The target was a dinitrogenase iron-molybdenum cofactor biosynthesis domain-containing protein from Lutibacter.

Target sequence: MKIAIPTNDRISIAKRTGRAEEFAIYIIEKGEIVALDYQKNTHSHDDGTSEHHHDAHHSHEHGEHNHDELLEIFKDIDVLLVRAIGKHMRATLKKGNINYQLVKIDTISDLIENYLNS

Starting antibody Fv, with heavy (HC) and light (LC) chains each numbered sequentially: VH: QVQLQQSGPRLVRPSQTLSLTCAISGDSDSSVKKHDSWIRQSPSRGLEWLGRTLVDDRVLNDYAVSVKSRITVNPDTSRNQFTLQLNSVTPEDTALYYCARTDRSRGDRSSAFQYWGQGTLVTVSS VL: QSALTQPASVSGSPGQSITISCTGTSSDVGLLNYVSWYQQHPDKAPKVLLYEVSKRPSGVSSRFSGSKSGNTASLTISGLQAEDQADYHCSSDLGIPTIVFGGGTKLTVL

Structure prediction before any mutation:
Amino acid sequence: MKIAIPTNDRISIAKRTGRAEEFAIYIIEKGEIVALDYQKNTHSHDDGTSEHHHDAHHSHEHGEHNHDELLEIFKDIDVLLVRAIGKHMRATLKKGNINYQLVKIDTISDLIENYLNS
Amino acid sequence: QVQLQQSGPRLVRPSQTLSLTCAISGDSDSSVKKHDSWIRQSPSRGLEWLGRTLVDDRVLNDYAVSVKSRITVNPDTSRNQFTLQLNSVTPEDTALYYCARTDRSRGDRSSAFQYWGQGTLVTVSS
Amino acid sequence: QSALTQPASVSGSPGQSITISCTGTSSDVGLLNYVSWYQQHPDKAPKVLLYEVSKRPSGVSSRFSGSKSGNTASLTISGLQAEDQADYHCSSDLGIPTIVFGGGTKLTVL
């Protein structure tokens, strides 16, 4: 099972998924962590939590290119864990057929422990 | 520039709480990019990471499974220091204890312990 | 098992190159992406030599280099000098707990 978690500190899940500095990528097999990788988000300044992306000067160039690199990071994951998800990010994940789950736990270790015990 | 100075007792009796303090000086910035850890060293187990604290809009902690039930790491940002409390100690907790800092604010050194305290040899004995 | 395995000791003569290994307990290559290496002289705290497998902090000699192949990370010391005689430790983020150290390697310079 391959799980992605947005993070700015490698301890907690980031509140703004599209602006996270990194994604912690866990691979879990038979209740054990078998791989961990931190993939940089090269567009960490991109705000994926924006619900409305409309005004006179940003109609088409900004949104299309900023999220394609996120889809490459999420290639072959089973689930992306998020604290919150905005309209733009939901559309990006749907386009890429990426599953996500809203979580209330802040700490990455506790989030992963739930999957190790499930 | 950044210096970590440890203090605390060097002898602790079994079943008591081991308490150590790490004071940090020479730091001009606090941010989510700094993790403050406790690490111990013994001949039988080598270096062992115990836990860390990070202060952001709240205190975040992460503890090694082997000590998670007995450990607390507390920041004190007003005095620029952090403490270790390890409850219910046994002679197996005898070790050289270090505090250390990971500072990710200076590029991509986020997993390394760049700054270390001088070490405190703590003996747990009757 | 999440322990990192290092040889207990290695030795070399001045001017030679030596390599110290750090091996994970898994055959998966994804577990050693964030290996760090530390040098520790007697009665001193460890000092970071390398992070993220092969990156050197400023002030660390280019004689120290790092690599990874499979589930083994390696520290190479070229042009061995007497002051390189020390203990060497690897560490990595192997999940929960997030940080694990190897058992350490004593380097003797003959």

All structures and effects described here were predicted by computation, and none was checked by experiment.

The first variant, LC G95L in CDR-L3, was computed to be unfavorable against the starting design, which served as the reference. The glycine had only brushed target Y26, I33 and L36, and with leucine the complex could not be modelled reliably. Although those neighbors were hydrophobic, the loop may have lacked room for a side chain or needed glycine's backbone freedom.

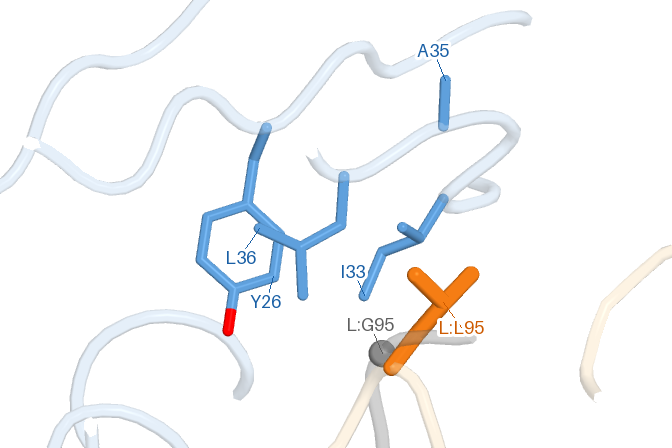
LC G95L is shown near target Y26, I33, A35 and L36, with the old residue in gray, the new in orange and the target residues in blue. Dashes in these pictures mark polar contacts in a single prediction; only those that persist from model to model count as bonds in the text.

LC Y34F in CDR-L1 reduced predicted binding. The tyrosine had rested against target D37 and Y38, hydrogen bonding to D37 and to the backbone of Y38. Phenylalanine gave no dependable binding geometry. Since it kept the ring and lost only the hydroxyl, those hydrogen bonds probably mattered.

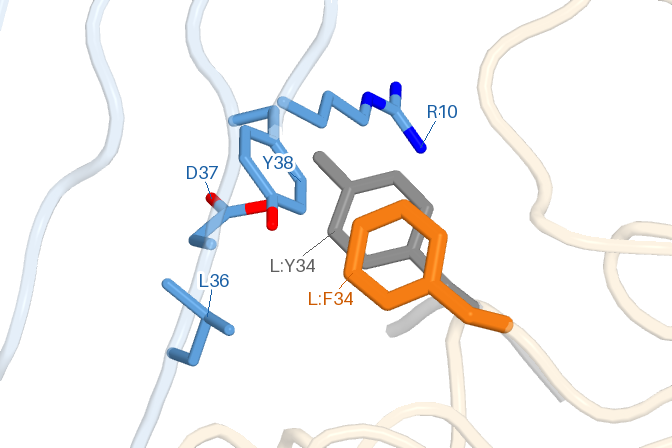
LC Y34F is shown with target R10, L36, D37 and Y38.

Combining LC V29A in CDR-L1 with LC D93E in CDR-L3 improved predicted binding, and this variant became the reference. LC position 29 made no persistent target contact with either residue. The glutamate kept the aspartate's hydrogen bond to target Y38 and added packing against L36, plausibly through its extra methylene. LC G30 and LC N33 also gained hydrogen bonds to the backbone of target L36. Neither change was tried alone, so the credit could not be divided.

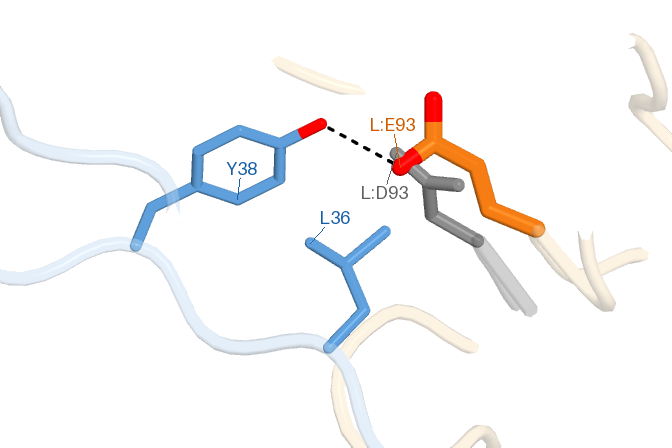
LC D93E is shown beside target L36 and Y38.

With LC G30K in CDR-L1, predicted binding was reduced. The glycine's main-chain hydrogen bond with target L36 gave way to lysine packing against target D37. Contacts shifted on the other chain too, where HC D57 lost a salt bridge to target K15, suggesting that the whole Fv had settled differently.

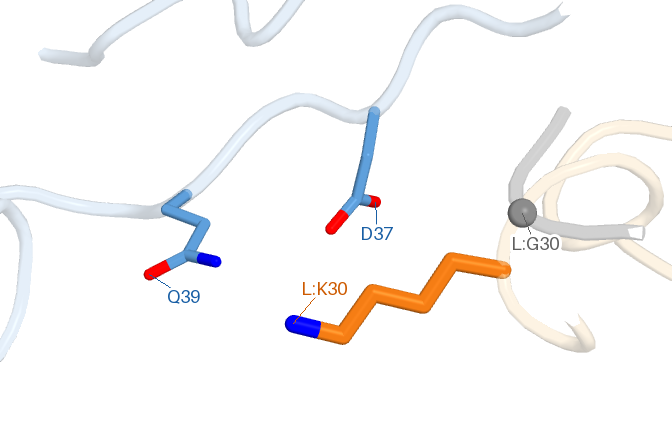
LC G30K is shown near target D37 and Q39, with the old binder superposed on the new pose.

HC S110K in CDR-H3, paired with LC E93T, was computed to be strongly unfavorable. In the reference, the serine had hydrogen bonded to target R10 and the glutamate had engaged target L36 and Y38, but the variant could not be placed with confidence. Lysine might have been repelled by the arginine, and threonine might have been too short to replace glutamate. Either or both could have been responsible.

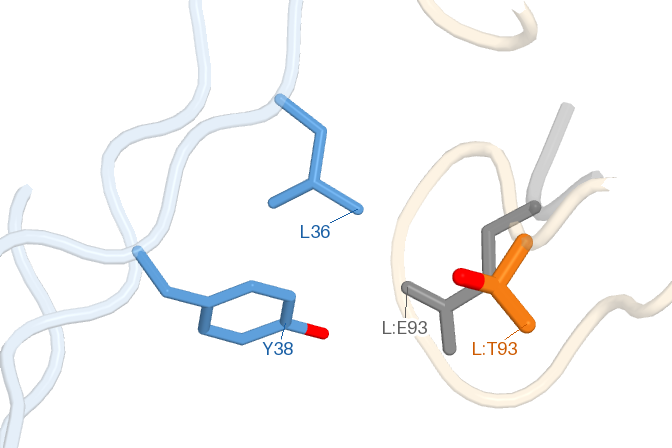
LC E93T is shown near target L36 and Y38, with the variant superposed on the earlier design's pose.

Predicted binding was reduced by LC G30E. The glutamate only grazed target I27, A35 and L36, and the main-chain hydrogen bond to L36 disappeared, as did the salt bridge from HC D57 to target K15. LC D28 also came close to the like-charged target E29. Because side chains of opposite charge both fared worse, the likelier requirement here was glycine's small size or flexibility.

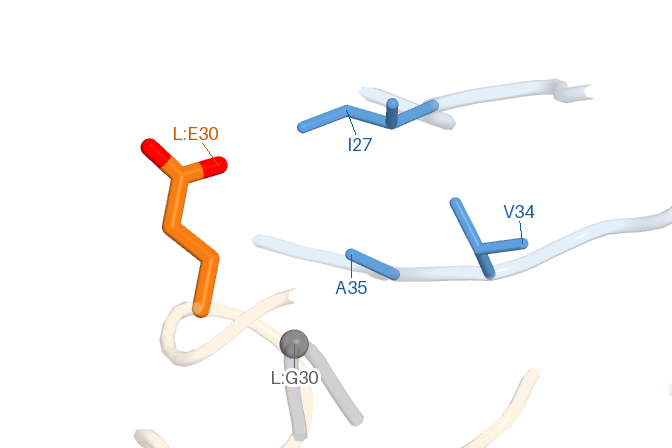
LC G30E is shown alongside target I27, V34 and A35.

HC V32T in CDR-H1 left predicted binding essentially unchanged, and the reference was kept. Valine had made marginal contact with target D9, while threonine made no lasting contact. HC R104 lost a hydrogen bond to the backbone of target N8, and HC R58 moved away from the like-charged target R83, with no evident net cost.

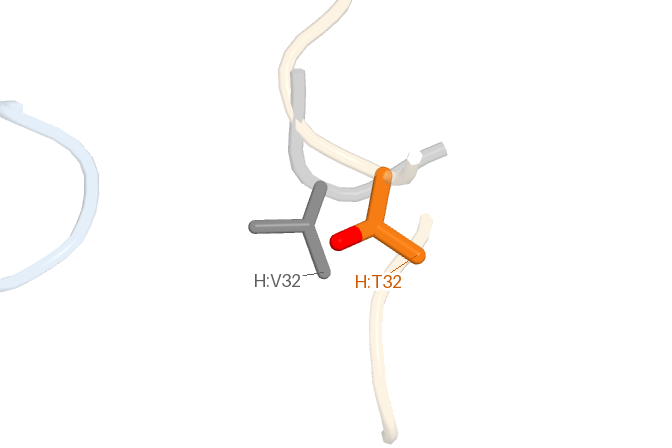
HC V32T is shown with the old binder superposed on the new pose and no target residue near enough to draw.

HC R58Y in CDR-H2 greatly reduced predicted binding. Despite lying near the positive target residues K15 and R83, the arginine had packed against target D106 and formed a salt bridge with it. Tyrosine merely skimmed K15. The bridge from HC D57 to K15 and the packing of LC I96 against target I112 were also lost, so the damage apparently spread beyond one ion pair.

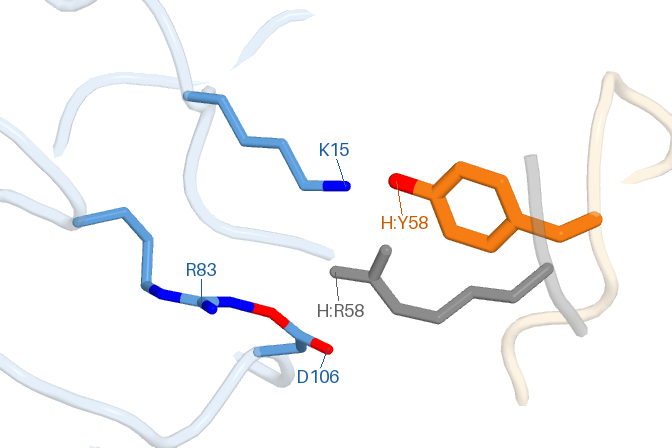
HC R58Y is shown with target K15, R83 and D106.

The change HC L54I, also in CDR-H2, was computed to be highly unfavorable. Leucine had lain against target D9 and I11, whereas isoleucine yielded no trustworthy pose. The two are equal in size and similarly hydrophobic, which pointed to shape: branching next to the backbone may have spoiled the fit or the loop conformation.

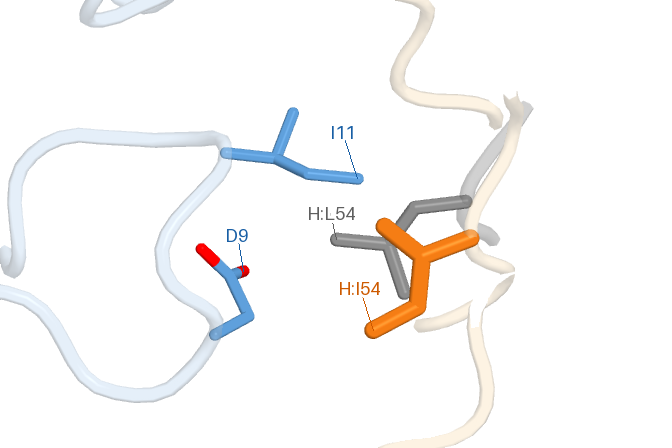
HC L54I is shown beside target D9 and I11.

For HC R58Q, predicted binding was sharply reduced. Glutamine held no stable target contact, giving up the salt bridge to target D106, and HC D57 again lost its bridge to target K15. A long, polar but neutral side chain seemed no substitute for the charge.

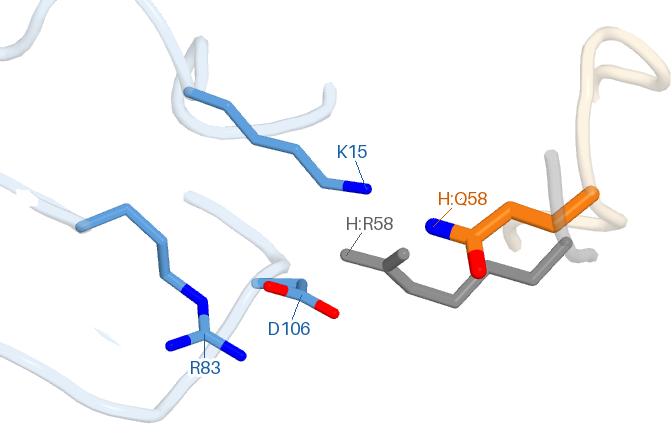
HC R58Q is shown near target K15, R83 and D106.

Together, the CDR-L1 changes LC S27Y and LC Y34M were computed to be unfavorable. LC position 27 stayed peripheral, lightly touching target E32 and V34 before and E29 and V34 afterward. Methionine kept packing against target Y38 but lost the contact with D37 and the hydrogen bond to the Y38 backbone. This agreed with LC Y34F in suggesting a role for the hydroxyl, though LC S27Y could have contributed.

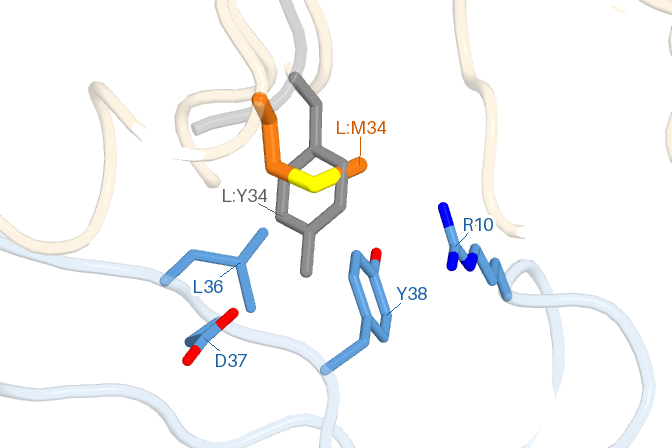
LC Y34M is shown with target R10, L36, D37 and Y38.

A variant carrying HC R58K and LC S27M had reduced predicted binding. Lysine preserved the salt bridge to target D106 but not arginine's packing against it, while methionine, like serine, hardly reached target E32 and V34. Charge alone may have been insufficient at HC position 58, although the second change left that uncertain.

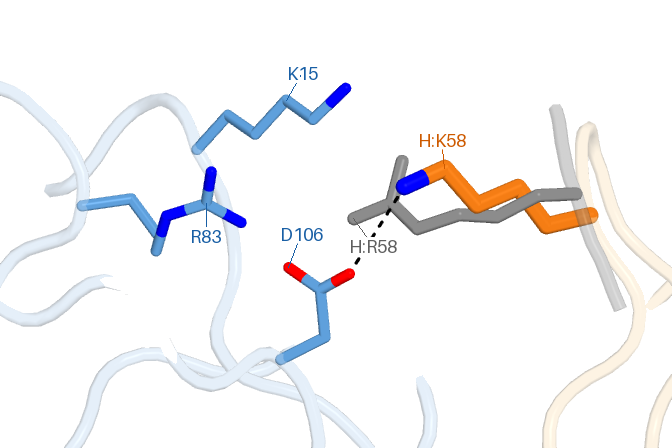
HC R58K is shown alongside target K15, R83 and D106.

HC R58H combined with HC S110D reduced predicted binding. Histidine made only glancing contact with target K15 and D106, without the salt bridge. Aspartate traded serine's hydrogen bond to target R10 for a faint contact. The earlier replacements of HC R58 made histidine the likelier cause, but this pair could not establish it.

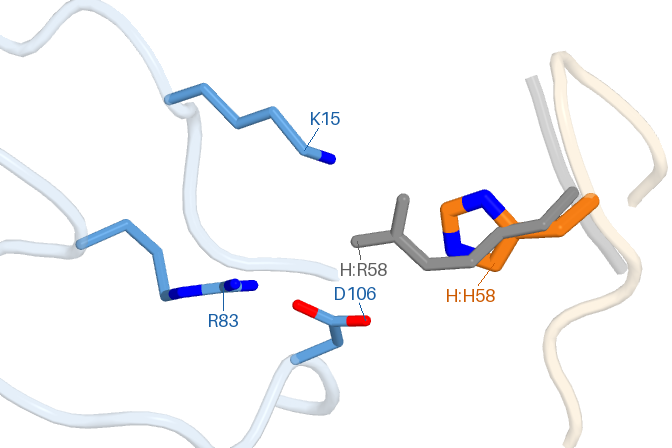
HC R58H is shown with target K15, R83 and D106.

HC H35Y in CDR-H1 was computed to be favorable and was carried into the reference. Like histidine, tyrosine hydrogen bonded to the backbone of target D9 and packed against I11. The differences lay around it: HC L60 gained packing with target D9 and I11, and HC D62 with I11. Meanwhile, HC L54 lost its packing with D9, and the salt bridges from HC K33 to target E21 and from HC D57 to target K15 disappeared. The larger ring may have encouraged a closer fit around I11 that outweighed these losses.

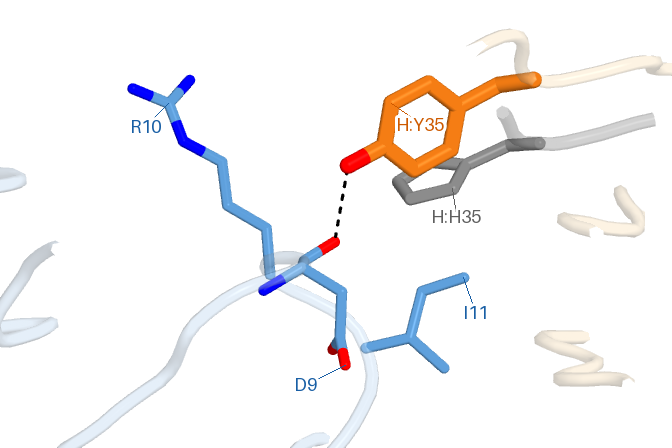
HC H35Y is shown beside target D9, R10 and I11.

Made alone on this reference, HC S110D improved predicted binding and was kept. The serine by then only brushed target R10, and the aspartate did the same. A negative charge near that arginine could have helped, but no salt bridge appeared, and the local contacts did not explain the gain. Farther away, LC S27 gained a hydrogen bond to target E29 and took over packing against target V34 from LC L31, while LC D28 no longer sat close to E29.

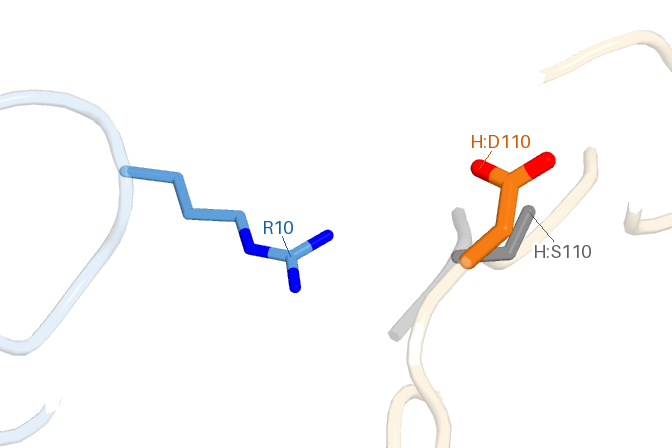
HC S110D is shown near target R10.

The best design overall carried HC H35Y, HC S110D, LC V29A and LC D93E. Its interface was modelled with confidence, and its predicted binding was greatly improved over the start.

Final design: VH: QVQLQQSGPRLVRPSQTLSLTCAISGDSDSSVKKYDSWIRQSPSRGLEWLGRTLVDDRVLNDYAVSVKSRITVNPDTSRNQFTLQLNSVTPEDTALYYCARTDRSRGDRDSAFQYWGQGTLVTVSS VL: QSALTQPASVSGSPGQSITISCTGTSSDAGLLNYVSWYQQHPDKAPKVLLYEVSKRPSGVSSRFSGSKSGNTASLTISGLQAEDQADYHCSSELGIPTIVFGGGTKLTVL

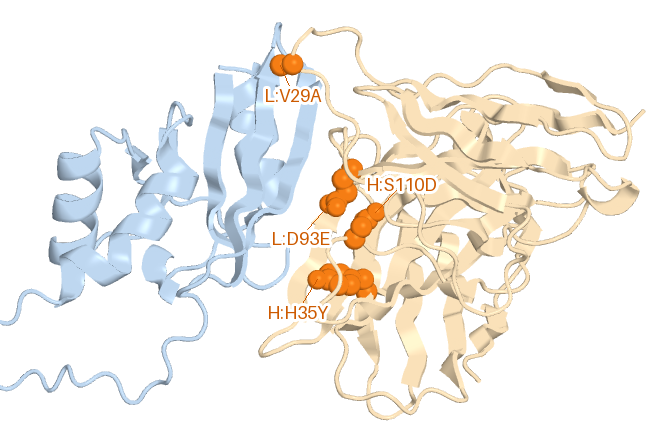
The final complex is shown with the target in pale blue, the binder in pale orange and the side chains that differ from the start as orange spheres.

The predictions favored a binder that enclosed target I11, with tyrosine at HC 35 and leucine at HC 54, supported by HC R52, L60 and D62. At HC 58 they favored arginine, which offered target D106 both charge and packing. Along target L36 to Y38, they favored a hydrogen-bonding tyrosine at LC 34 and a glutamate at LC 93, the latter introduced together with alanine at LC 29. Aspartate was preferred to serine at HC 110, near target R10. Salt bridges from HC K68 to target D110 and E113 and from HC R109 to target D37 also featured in the final model, though no variant probed them. The changes to avoid, by these predictions, were large side chains in place of the glycines at LC 30 and LC 95, isoleucine at HC 54, loss of the LC Y34 hydroxyl and replacement of HC R58.